The site on this Litorimonas response regulator poses a problem of mixed chemistry: its helices expose aliphatic side chains right beside lysine, aspartate and asparagine, with more charges on the neighbouring loops. A binder has to cover such a surface while compensating any polar groups it takes out of water. The structures here were computed, and every effect on binding came from a prediction model's assessment of the interface, not from measurement.

Target sequence: MSKSVLIVEDDPLIAMDMEDFFESKNYDILGPAFNVADALNLLKDNQPDCATLDYNLGKETSVPIADILYNSNVPFVFVTGRMAEIKRENDLPSAPVLTKPVHYTEILAHFD

Starting nanobody (VHH): EVQLVESGGGLVQAGGSLRLSCVASGISIDNHLLAWYRQPPGNERDWVATIFDDITFYADSVKGRFTVSRDNAKNTLYLQMNSLEPEDTATYYCWDYEEQIWGQGTLVTVSS

Structure prediction before any mutation:
Amino acid sequence: MSKSVLIVEDDPLIAMDMEDFFESKNYDILGPAFNVADALNLLKDNQPDCATLDYNLGKETSVPIADILYNSNVPFVFVTGRMAEIKRENDLPSAPVLTKPVHYTEILAHFD
Amino acid sequence: EVQLVESGGGLVQAGGSLRLSCVASGISIDNHLLAWYRQPPGNERDWVATIFDDITFYADSVKGRFTVSRDNAKNTLYLQMNSLEPEDTATYYCWDYEEQIWGQGTLVTVSS
């Protein structure tokens, strides 16, 4: 059985690029989800094996998704354009944080 | 101005039940992403449950025992806690992910 990855990314071109990358590595794609609401709808009926979460999704952050994944022991990474945004978050679940621009192989390395 | 106020905490015997309320003022919670967290004595704040519209998520430690709900007409978030155990002893906080605000907390003590 192939592993599944949840992609949460609000830029549809980046999301499609990520989808293509992970498919090339034999992952099944859950999503992409472009906002928190879409990700929550996917998670109510699906549990991914891992996830990549863009931290800033416009007017909201991916922290609510991270809380759920952390408590479900699903490995995930945050991707951020600004490390300072994440460092100000006092209740952030522990996860690797990657600064944009990110190489997708770097994300994949955290899922093994 | 914008406030969340938790109530309903107290001392309860193991196996008992308790219902917490979180009343919002200064905002409408309609369509807001809301959560309950708890902070056990001497420990960090832990995620308990999240609600968005009709979608709910629970930490593994509380699944089947706790139920989060909302009454938009009363601008109130609820947490029904059944089959309480001493490990549930904590200060419980409500959180609004949209407004990024906490309530003041309400203490729940579960005696053996």

Numbering runs sequentially along each chain and follows no antibody scheme. In the starting model, the binder's CDR2 residues F52, I55 and F57 covered the target helix from A37 to K44, while binder L33 and Y97 rested on target P64. From the framework, Y37 hydrogen-bonded to target D67, W47 lay across target D67, I68 and N71, and R45 paired with target D91. Each variant was built on and compared with the template, meaning the best design up to that point.

## Variant 1: I55Q

I55Q in CDR2 was predicted to bind far more weakly than the starting design. The isoleucine had packed against target N41 and K44, and with glutamine the complex could not be placed reliably. Although both partners have polar ends, the useful contact may have been with their carbon atoms.

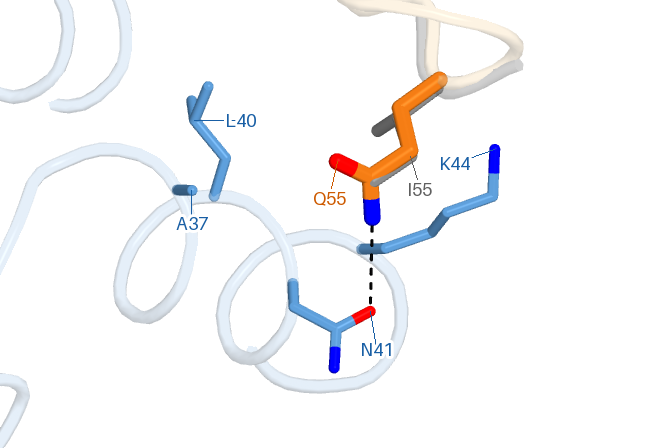
I55Q near target A37, L40, N41 and K44, with the old side chain gray, the new one orange and target residues blue. Throughout, dashed lines are the polar contacts of just the one model drawn; the text follows the consensus of the predictions, so the two can differ.

## Variant 2: I55E

I55E was also expected to reduce affinity sharply. Glutamate could in principle pair with target K44, but no trustworthy binding mode emerged. A possible salt bridge apparently could not replace the isoleucine's nonpolar packing.

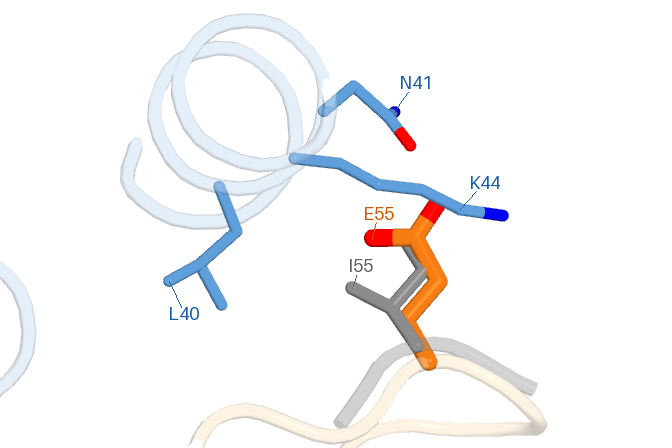
I55E beside target L40, N41 and K44.

## Variant 3: Y97T

With Y97T in CDR3, the nanobody was predicted to bind much more weakly. Tyrosine had done two jobs, covering target P64 and hydrogen-bonding to target D67. Threonine keeps a hydroxyl but was probably too short to do both, and the docking became uncertain.

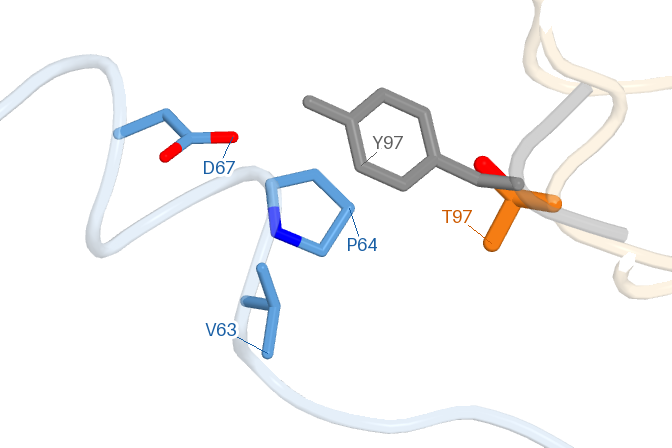
Y97T with target V63, P64 and D67.

## Variant 4: Q100R

The CDR3 mutation Q100R was expected to enhance affinity, and this variant became the template. Glutamine had lacked a consistent partner, whereas arginine formed a salt bridge with target E89. A close approach between two negative charges, binder E98 and target E60, also disappeared. Either change could have helped along this acidic edge of the site.

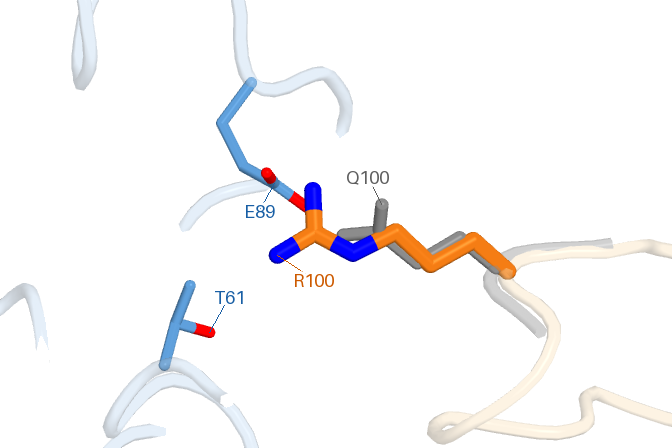
Q100R near target T61 and E89.

## Variant 5: A59S

Adding A59S in CDR2 gave a design predicted to bind more weakly. Alanine and serine both only grazed target N71, so the contacts did not explain the loss.

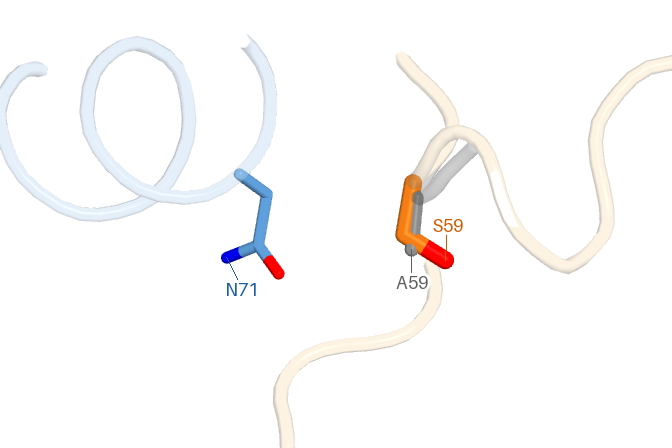
A59S next to target N71.

## Variant 6: I55L/F57V/Y97P

The combination I55L/F57V/Y97P was expected to reduce affinity greatly. It left no dependable model of the complex. Two binder rings were removed together: F57, which had spanned target L40, L43, K44 and I68, and Y97, which had engaged target P64 and D67. Their loss was a plausible cause, though this variant could not separate the three mutations.

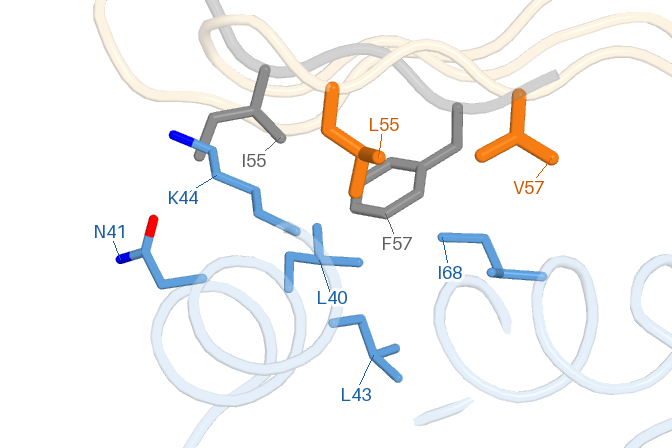
I55L and F57V among target L40, N41, L43, K44 and I68.

## Variant 7: I55L

On its own, I55L was predicted to bind more tightly, and it joined Q100R in the template. Leucine kept the contacts with target N41 and K44 and also reached target L40. It is the same size as isoleucine but branches one carbon farther out, which seemingly fitted this helix better. The result also pointed to the other two mutations as the trouble in variant 6.

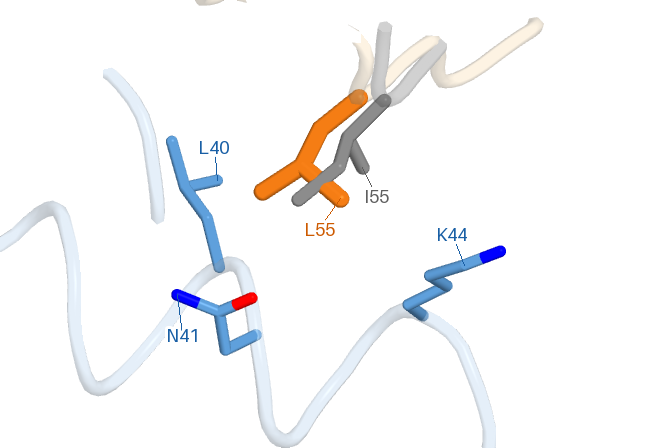
I55L against target L40, N41 and K44.

## Variant 8: A59R

A59R left predicted affinity essentially unchanged and was not kept. Where alanine had hardly reached target N71, arginine packed against it and made a hydrogen bond. The cost of desolvating and ordering a long, flexible side chain may have cancelled that gain.

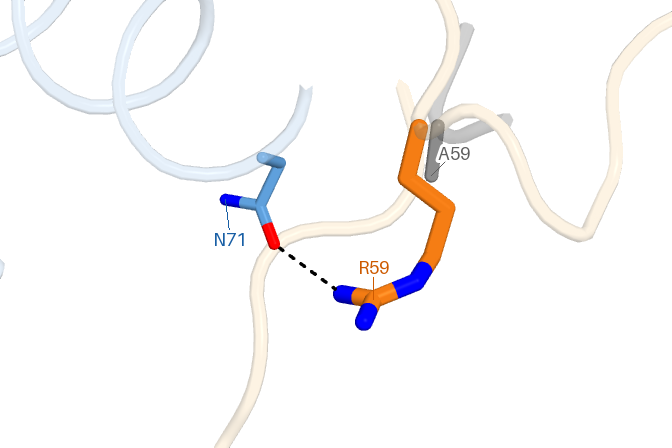
A59R alongside target N71.

## Variant 9: F57I

A large reduction in affinity was expected from F57I. Isoleucine still touched target L40 and I68 but lost the ring's contacts with target L43 and K44. The effect spread, as binder W47 came off target D67 and binder F52 came off target L40. This suggested that the phenylalanine also helped seat its neighbours.

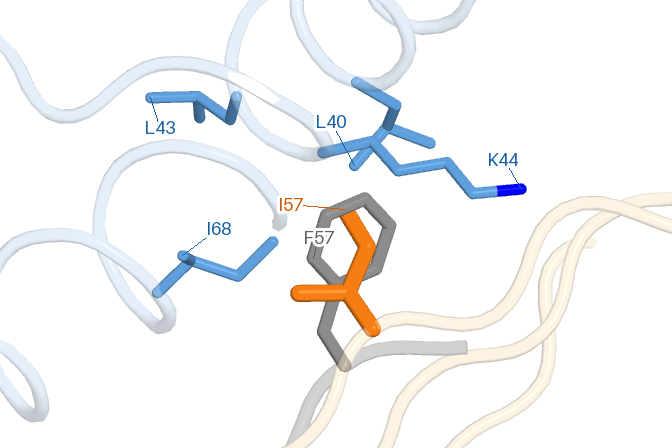
F57I with target L40, L43, K44 and I68.

## Variant 10: F57Y

F57Y, which adds a single hydroxyl, was predicted to bind far more weakly. Tyrosine hydrogen-bonded to the backbone of target L40 and kept packing against L40 and I68, but it no longer contacted target L43 or K44. Accommodating the hydroxyl probably displaced the ring, at a cost the new bond did not repay.

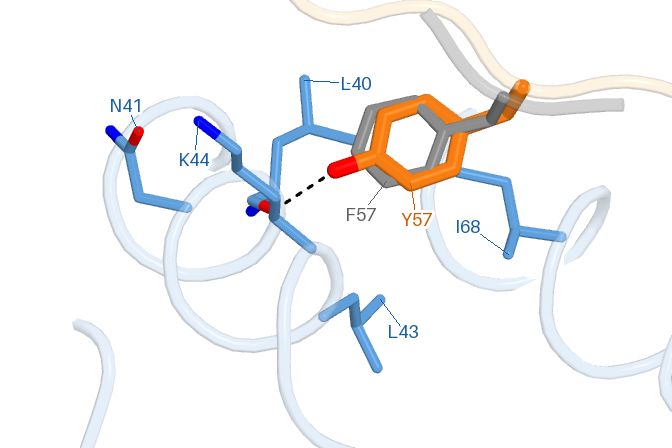
F57Y near target L40, N41, L43, K44 and I68.

## Variant 11: Y97H

Y97H was expected to reduce affinity severely, and the binder no longer had a well-defined position. Histidine is aromatic and can donate a hydrogen bond, but it is shorter and more polar than tyrosine. It presumably could not cover target P64 while reaching target D67.

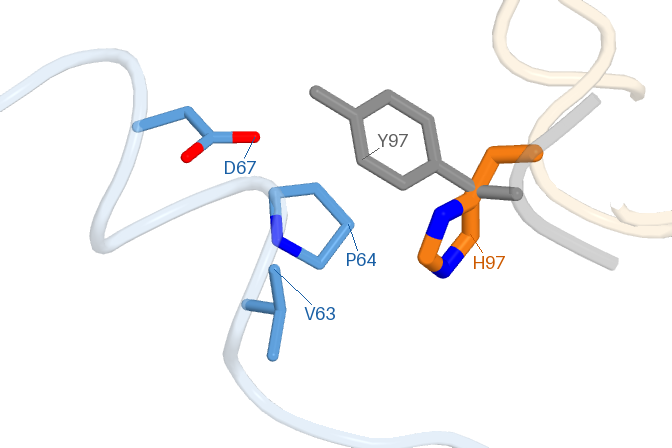
Y97H beside target V63, P64 and D67.

## Variant 12: F52Q/L55H/R100T

The F52Q/L55H/R100T variant was predicted to bind much more weakly, with no convincing docked arrangement. It put polar groups in place of two hydrophobic residues that had together covered target A37, L40, N41 and K44, and it removed the arginine that had paired with target E89. Any of these losses could have contributed.

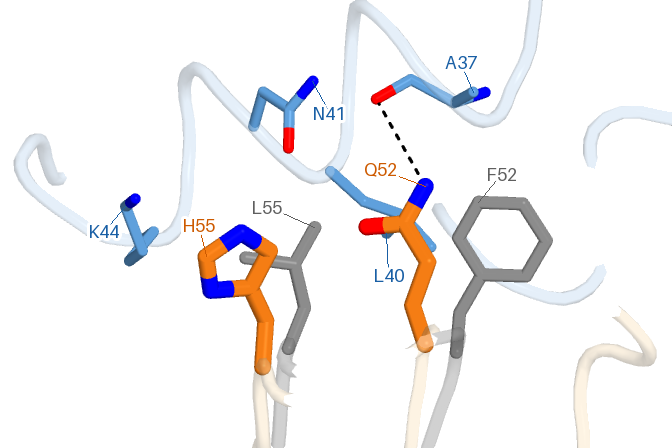
F52Q and L55H facing target A37, L40, N41 and K44.

## Variant 13: F52L/D53E/E98T

Together, F52L/D53E/E98T were expected to enhance affinity, and all three entered the template. Binder L52 packed against target A37 and L40 as phenylalanine had, so that contact did not require a ring. Binder positions 53 in CDR2 and 98 in CDR3 had no persistent target contact before or after, while framework R45 gained packing against target D91. A better fit at 52 or less negative charge near an acidic target might have helped, but no mutation was tested alone.

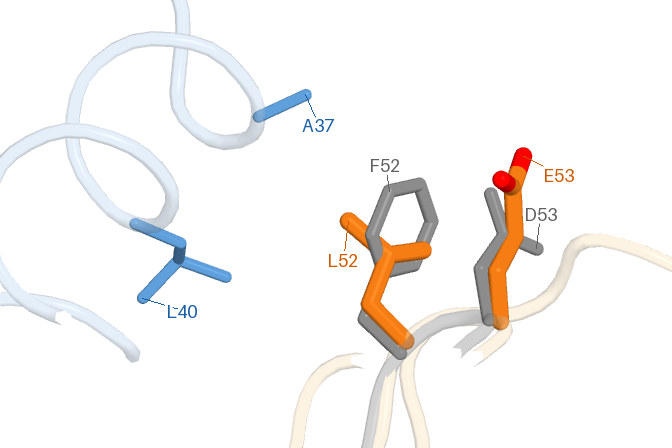
F52L and D53E with target A37 and L40.

## Variant 14: L55V/A59D/R100K

With L55V/A59D/R100K, the design was predicted to bind far more weakly. The shorter valine kept target K44 but lost target L40 and N41. Aspartate, like alanine, only brushed target N71. In this template, binder R100 was merely skimming target K59, E60 and T61, without a steady bridge to E89, and lysine found no lasting partner. Lost packing at 55 and added negative charge at 59 were both plausible causes.

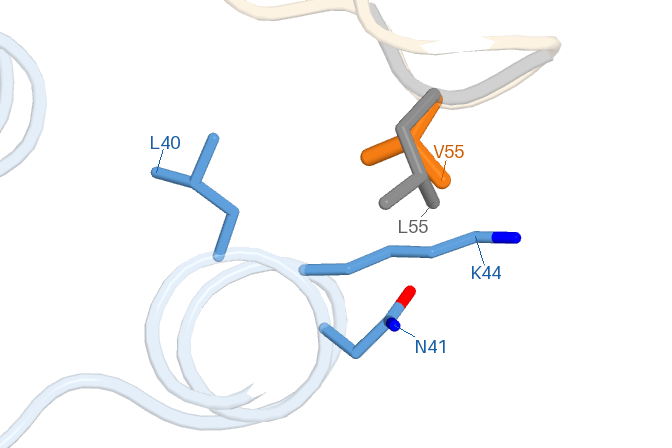
L55V next to target L40, N41 and K44.

## Variant 15: F57M

For F57M, the prediction was a steep reduction in affinity. Methionine reached target L43, K44 and I68 but missed L40. Like isoleucine and tyrosine, it covered only part of the phenylalanine's footprint, suggesting that the flat, nonpolar ring mattered because it touched all four residues at once.

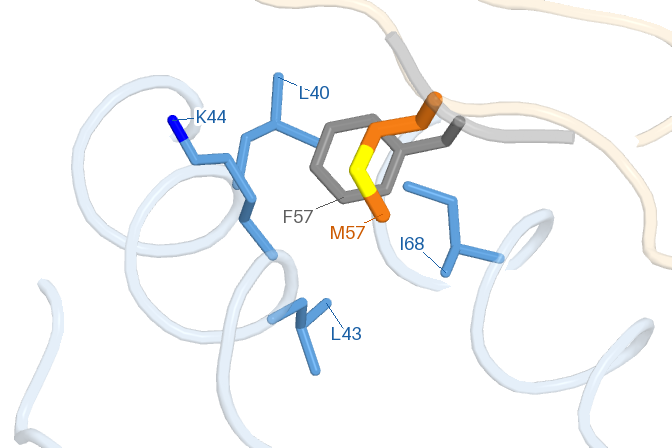
F57M among target L40, L43, K44 and I68.

## Variant 16: L33V/F57V/Y97R

L33V/F57V/Y97R, with one mutation in each CDR, was predicted to bind much more weakly. Binder V33 still touched target P64, while V57 kept target L40, L43 and I68 but lost K44. In place of the tyrosine's two interactions, R97 packed against target V63 and P64, formed salt bridges with D67 and E89, and hydrogen-bonded to the D91 backbone.

The whole binder also shifted. Its T50 reached target I68, its L55 reached target A37, and its R100 regained target E89. However, framework Y37 and W47 lost their contacts with target D67, and R45 stopped packing against target D91. The many new contacts apparently did not make up for two missing rings and a disturbed framework fit.

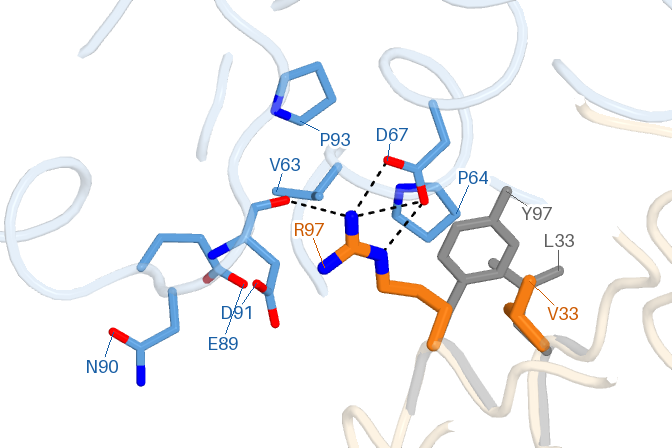
Y97R and L33V near target V63, P64, D67, E89 and D91, with the old binder overlaid on the new pose.

## Variant 17: L55E

L55E was expected to reduce affinity greatly. Glutamate lost target L40 and made only glancing contact with N41 and K44. Packing of binder L52 against target L40, and of binder R45 against target D91, also disappeared. As in variant 2, the position seemed to need nonpolar bulk more than a charge opposite to the lysine's.

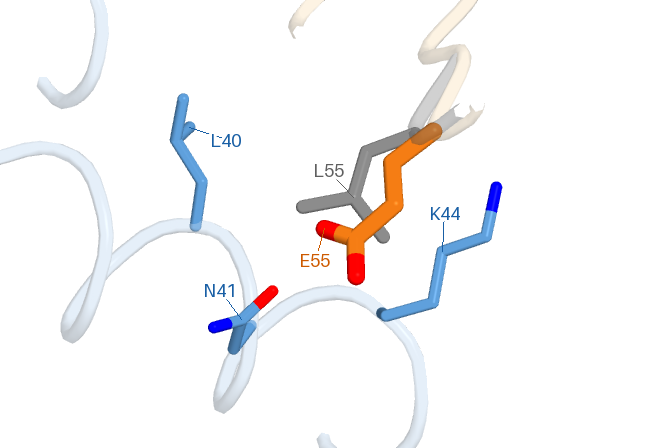
L55E facing target L40, N41 and K44.

## The final design and what the predictions favored

The best design was variant 13, carrying F52L/D53E/I55L/E98T/Q100R. It was predicted to bind far more tightly than the starting nanobody, with a confidently modelled interface.

Final sequence: EVQLVESGGGLVQAGGSLRLSCVASGISIDNHLLAWYRQPPGNERDWVATILEDLTFYADSVKGRFTVSRDNAKNTLYLQMNSLEPEDTATYYCWDYTERIWGQGTLVTVSS

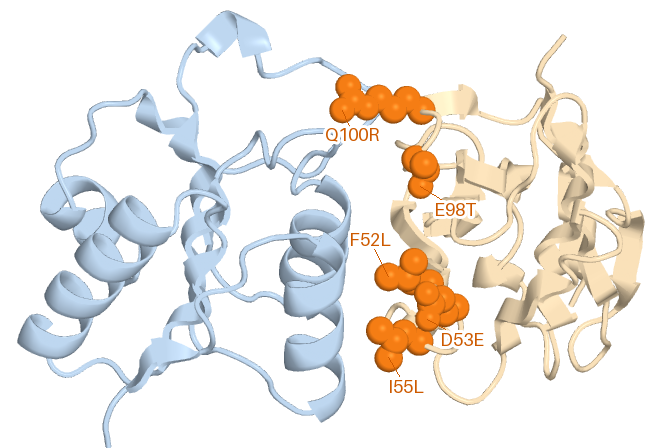
The final complex, with the target pale blue, the binder pale orange and side chains that differ from the start as orange spheres.

The predictions favored a closely fitted hydrophobic CDR2 around target L40, with leucine at binder position 55, phenylalanine at 57 and a nonpolar residue such as leucine at 52. At target P64 and D67, they favored the ring and hydroxyl of binder Y97, with L33 alongside. The framework completed the interface, with Y37 bonding to target D67, W47 covering target D67, I68 and N71, R45 against target D91, and the D60 backbone bonding to target N71, although these positions were never varied.

At the edge, arginine was favored at binder position 100, though its salt bridge did not persist, and nothing tried at 59 improved on alanine. The changes to avoid were polar or acidic residues at 55, probably shorter ones too, and even conservative replacements of F57 or Y97. Extra hydrogen bonds and salt bridges did not improve predicted affinity when they came at the expense of that central packing.